Designing a minibinder for a VOC family protein

The target is a VOC family protein from Erythrobacteraceae.

Target sequence: MTIDRRPVSFIATAKAEQALAFYRDVIGLSLVAETPFAIIFNDCGHQLRIQKVPRMVPVPYTSFGWFVTDIYAEIERLRDYDVEFEEFDMVEQDAAMVWTVPDGAKVAWFRDPDGNLLSLTQEPPIG

Starting binder: PSFLERAIEELKRLPKDYGEDHRTLLYYLEVGEETGDPEEIEEAKEKLRDFAEMYGVEFAVLQ

All structures and effects here are computational: a model's prediction, not an experiment, decides each outcome.

1. Problem: The starting binder is the current lead until a mutant replaces it. What does T24->D/Y28->L/V31->M do to the predicted strength of the complex? Solution: It weakens it greatly, and no reliable pose emerges. In the lead, these helix 2 residues cover much of the site: T24 hydrogen-bonds to target Q51, Y28 to the backbone of target K52, and V31 rests on target P54 and R55. Leucine cannot make that side-chain hydrogen bond, though no single change can be blamed.

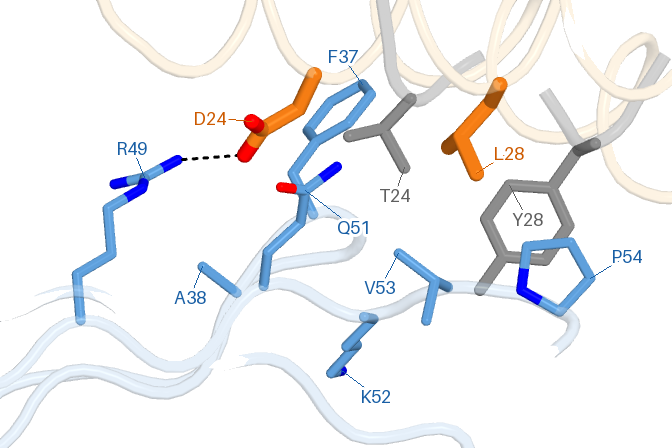
T24->D and Y28->L near target F37, Q51 and K52, with old side chains gray, new ones orange and target residues blue. In every panel, a dashed line is a polar contact in that particular model; the discussion ignores those that don't recur across predictions.

2. Problem: How does I8->A/E20->D/M54->Y stack up against the current lead on predicted binding? Solution: Behind it. Binder position 8 is off the interface, and position 20 only grazes target Q51 either way. In helix 3, M54 lies against target P36 and F37, whereas tyrosine meets T35 and P36. Binder Y27 also loses target V53 and R55, so the bulkier ring may shift the fit.

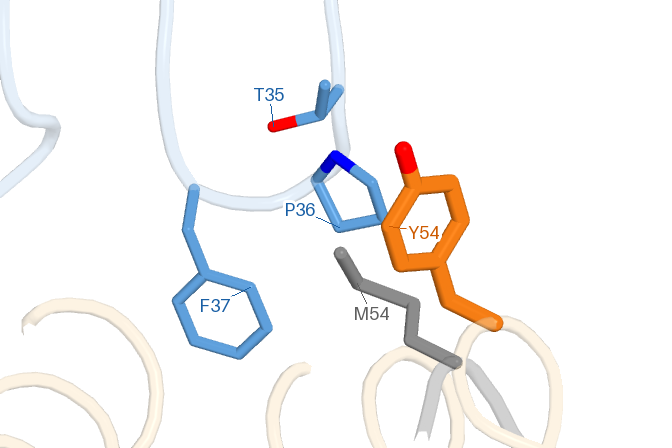
M54->Y beside target T35, P36 and F37.

3. Problem: How would you characterise the impact of L25->Y on the modelled bound state? Solution: It is strongly destabilised, and the binder has no dependable placement. L25, in helix 2, presses against the ring of target F37. Tyrosine is probably too large and polar for that space.

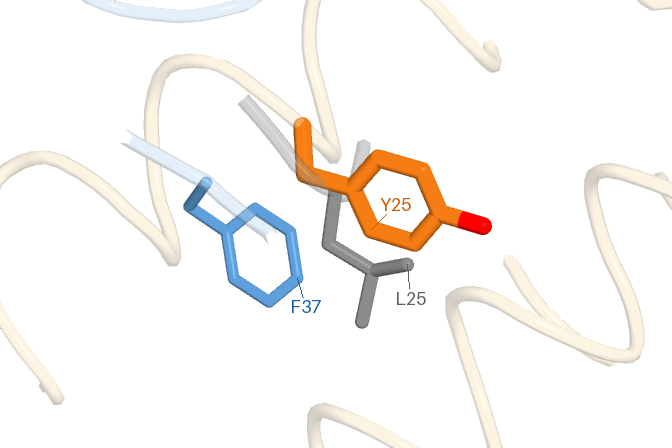
L25->Y beside target F37, overlaid on the lead's pose.

4. Problem: With D50->L, is the binder predicted to become less sticky toward the target? Solution: Yes, less sticky. Aspartate and leucine at this helix 3 position both touch target P36, so the contacts do not explain the loss.

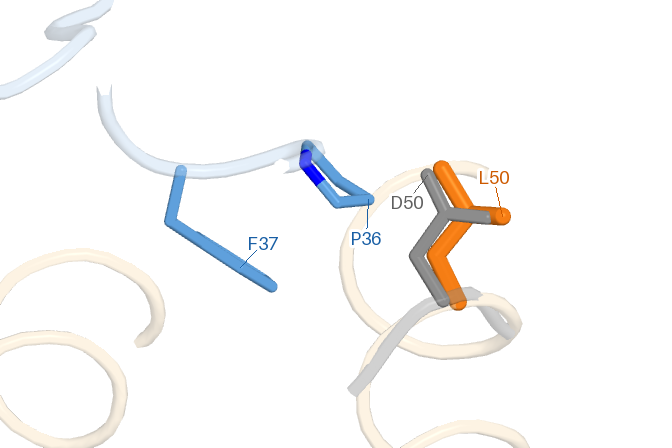
D50->L near target P36 and F37.

5. Problem: What does D21->E do to the computed strength of the complex? Solution: It weakens it sharply, leaving the pose uncertain. From helix 2, D21 forms a salt bridge with target R49, hydrogen-bonds to Q51 and touches F37. Glutamate keeps the charge but adds a carbon, which suggests that this network needs the shorter reach of aspartate.

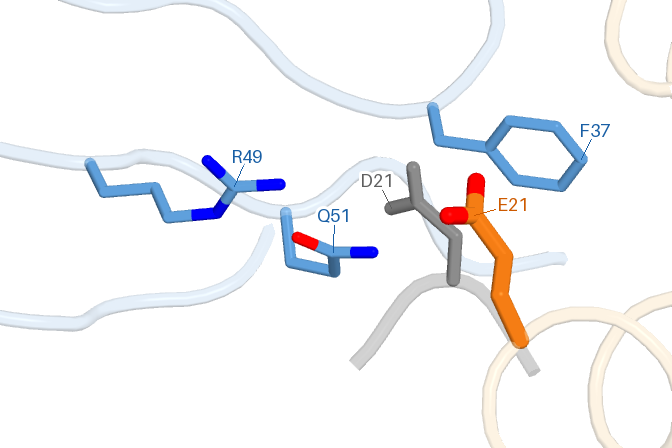
D21->E with target F37, R49 and Q51, overlaid on the lead's pose.

6. Problem: How does Y27->S/D50->R/M54->A compare with the current lead on predicted binding? Solution: Far behind it. Y27, in helix 2, covers target V53 and P54 and hydrogen-bonds to the R55 backbone; serine reaches only P54. Binder R50 still touches target P36, but A54 loses hold of the target. Binder L25 also leaves target F37, and Y28 loses its backbone hydrogen bond. The smaller side chains plausibly leave too little packing.

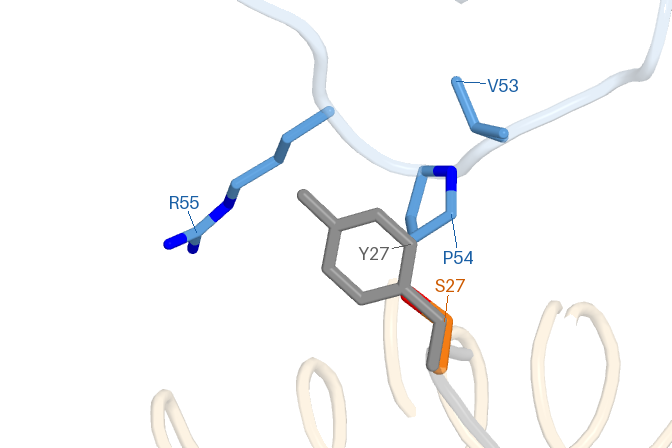
Y27->S beside target V53, P54 and R55.

7. Problem: How does Y28->Q/V31->P/E40->D affect the modelled bound state? Solution: It is severely destabilised, with no trustworthy pose. Glutamine removes the ring that lies along target K52, V53 and P54, proline may distort helix 2, and aspartate shortens the helix 3 side chain that pairs with target R55. Any of these could contribute.

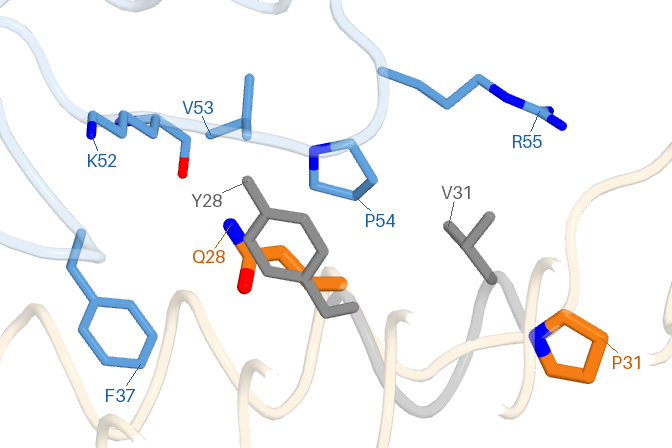
Y28->Q and V31->P near target K52, V53, P54 and R55, overlaid on the lead's pose.

8. Problem: Is L25->R expected to make the binder less sticky? Solution: Yes, much less, and the model cannot settle on a pose. Arginine puts a long, charged side chain where leucine meets target F37. Together with the tyrosine result, this suggests a need for a compact nonpolar residue.

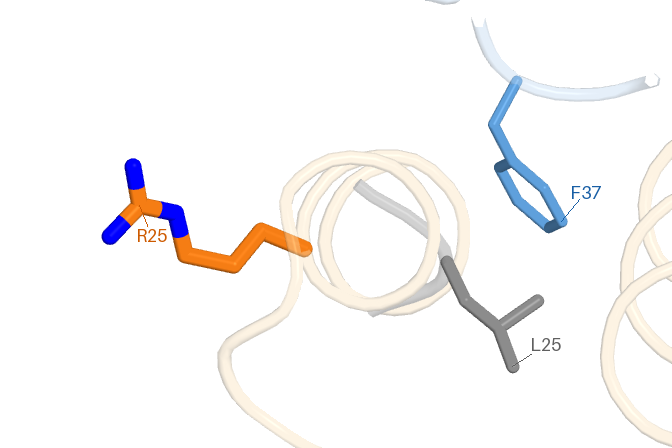
L25->R beside target F37, overlaid on the lead's pose.

9. Problem: What does K47->N do to the predicted strength of the complex? Solution: It weakens it greatly, and no convincing pose is found. K47, in helix 3, lays its chain against target F37 and hydrogen-bonds to the P36 backbone. Asparagine is uncharged and probably too short to do both.

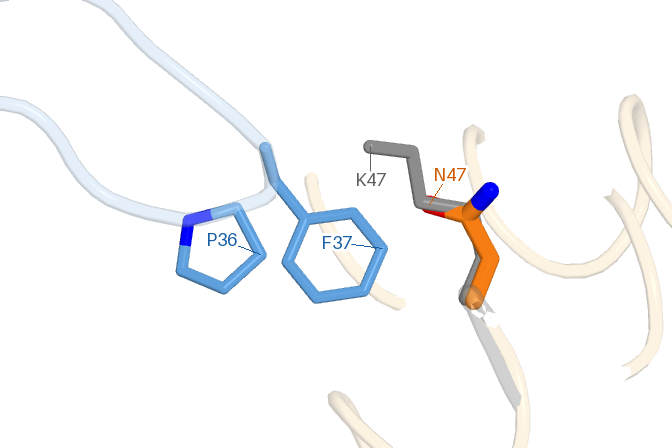
K47->N near target P36 and F37.

10. Problem: Where does E20->Q/Y27->N/E40->S stand against the current lead on predicted binding? Solution: Behind it. Binder Q20 makes fuller contact with target Q51, but N27 keeps only target P54, and S40 gives up the salt bridge to target R55. Binder L25 slips off target F37 and Y28 loses its backbone hydrogen bond. These losses seem to outweigh the gain.

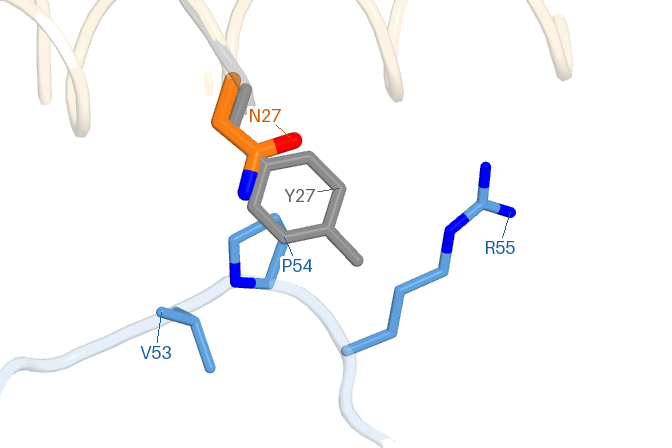
Y27->N beside target V53, P54 and R55.

11. Problem: How would you characterise the impact of Y27->W/Y28->W/L48->V on the modelled bound state? Solution: It is stabilised, and this mutant becomes the current lead. W27 lies across target V53, P54 and R55, though without the tyrosine's hydrogen bond. W28 keeps both the bond to the target K52 backbone and the packing on K52, V53 and P54. Binder position 48 stays off the interface. Broader rings may cover this loop better, but the credit cannot be divided among the changes.

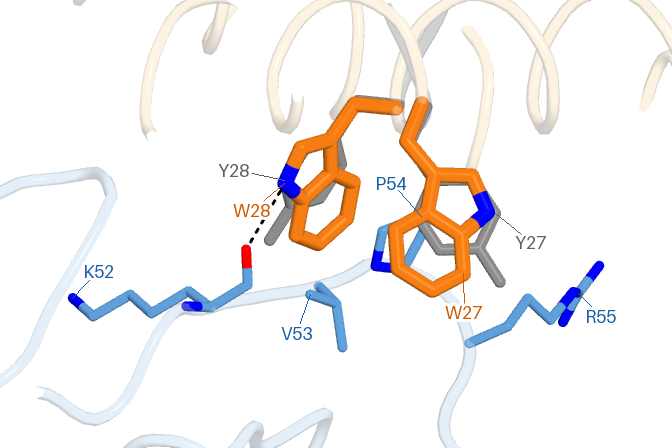
Y27->W and Y28->W along target K52, V53, P54 and R55.

12. Problem: With W27->E, is the binder predicted to become less sticky? Solution: No, it becomes stickier, and this mutant is the new lead. Glutamate still reaches target V53 and P54 but no longer touches R55, whose salt bridge passes from binder E40 to E34 in helix 2. Binder T24 trades packing on target Q51 for F37. A ring is evidently unnecessary at 27, and negative charge may suit the neighbourhood of target R55, although E27 forms no salt bridge itself.

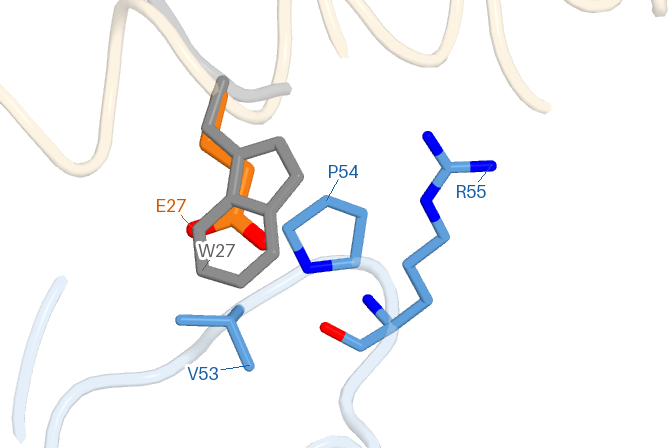
W27->E beside target V53, P54 and R55.

13. Problem: What does E9->A/E42->A/E43->A do to the computed strength of the complex? Solution: Nothing notable, so the changes are not kept. These glutamates in helices 1 and 3 have no lasting contact with the target, nor do the alanines. Binder K47 regains a hydrogen bond to the target P36 backbone, without evident benefit.

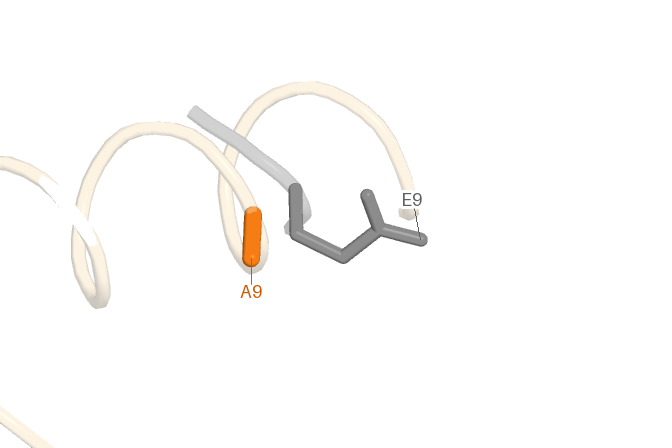
E9->A, with no target residue near enough to show.

14. Problem: How does R13->A/D37->E/E46->Q stack up against the current lead on predicted binding? Solution: Roughly level, and the lead stands. These binder positions, in helix 1, a loop and helix 3, stay clear of the target before and after, which probably explains the tolerance.

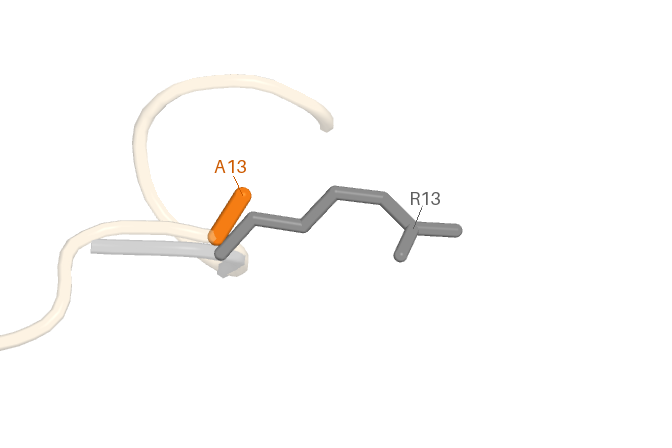
R13->A, with no target residue within drawing range.

15. Problem: What is the impact of D17->V/W28->Y/M54->A on the modelled bound state? Solution: It is heavily destabilised, with no reliable pose. Binder D17 is a loop residue off the interface, and tyrosine at 28 made the same contacts as tryptophan in the starting design. Alanine removes the methionine that spans target T35, P36 and F37. That change also appears in mutant 6, making it a suspect, but it is never tested alone.

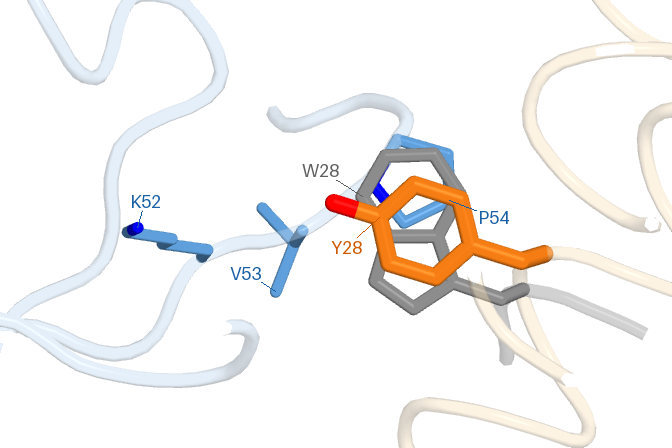
W28->Y beside target K52, V53 and P54.

16. Problem: Is E20->R/L25->M/E27->S expected to make the binder less sticky? Solution: Yes, less sticky. In the lead, E20 in helix 2 touches target F10 and Q51. Arginine keeps F10 but brings positive charge close to target R49. Binder M25 preserves the contact with target F37, while S27 loses target V53. Repulsion and reduced packing are both plausible causes.

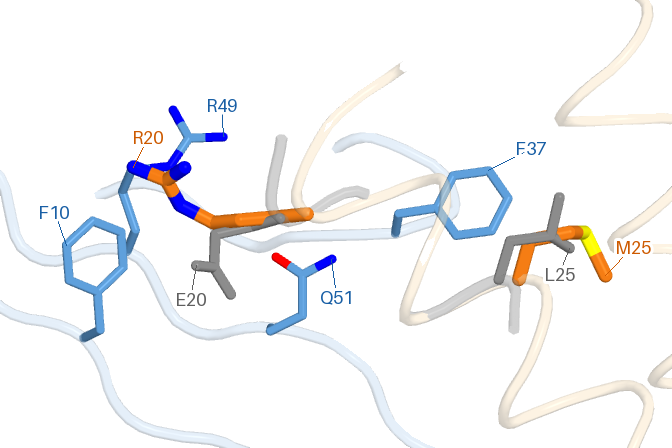
E20->R and L25->M near target F10, F37, R49 and Q51.

17. Problem: What does K47->E do to the predicted strength of the complex? Solution: It weakens it greatly. Glutamate still touches target F37, but binder L25 loses that ring, W28 its packing on target K52, and M54 its contact with target P36. With the asparagine result, this suggests that lysine's length or positive charge helps seat the whole interface.

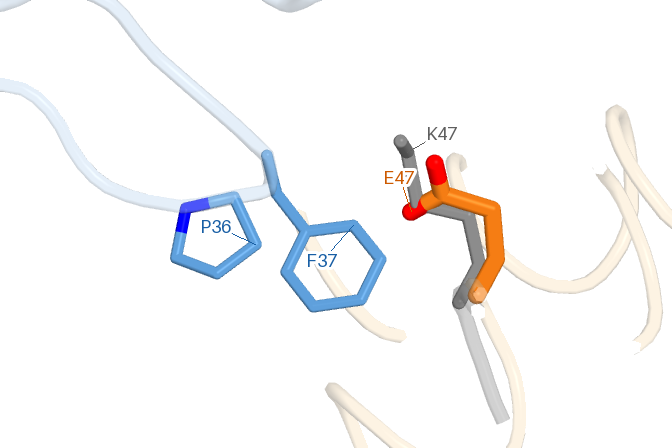
K47->E near target P36 and F37.

The best design overall is mutant 12, which differs from the start by Y27->E/Y28->W/L48->V and has a confidently predicted interface.

Final binder: PSFLERAIEELKRLPKDYGEDHRTLLEWLEVGEETGDPEEIEEAKEKVRDFAEMYGVEFAVLQ

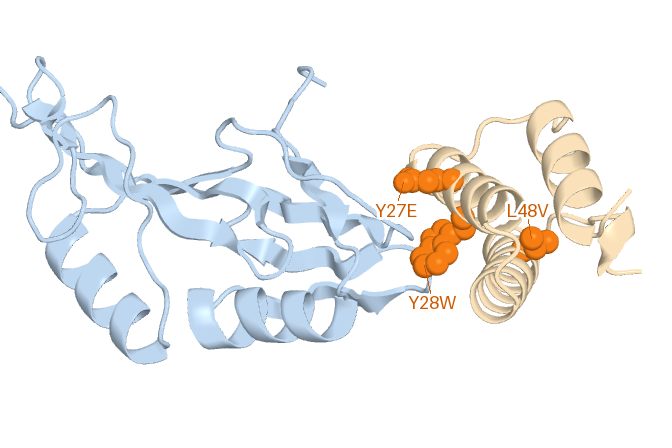
The final complex, with the target pale blue, the binder pale orange and side chains that differ from the start as orange spheres.

The predictions favor a binder that surrounds target F37 using helices 2 and 3. Binder L25, K47, F51 and M54 provide much of that packing, with D50 against target P36. Keep a compact nonpolar side chain at 25, lysine at 47 and aspartate rather than leucine at 50. Methionine appears best at 54, though its replacements all come with other changes.

Near target R49 and Q51, the predictions favor the short acid D21, supported by a hydrogen bond from T24. Even glutamate at 21 is costly, and positive charge at 20 is probably best avoided.

Along the target stretch from K52 to R55, they favor an aromatic hydrogen-bond donor at binder position 28, with V31 against target P54 and R55. Position 27 does best with glutamate, which reaches target V53, whereas the shorter serine and asparagine miss it and appear only in mutants predicted to bind less well. An acid, E34 in the final design, pairs with target R55. Changing only the charged residues tested away from the interface makes little predicted difference.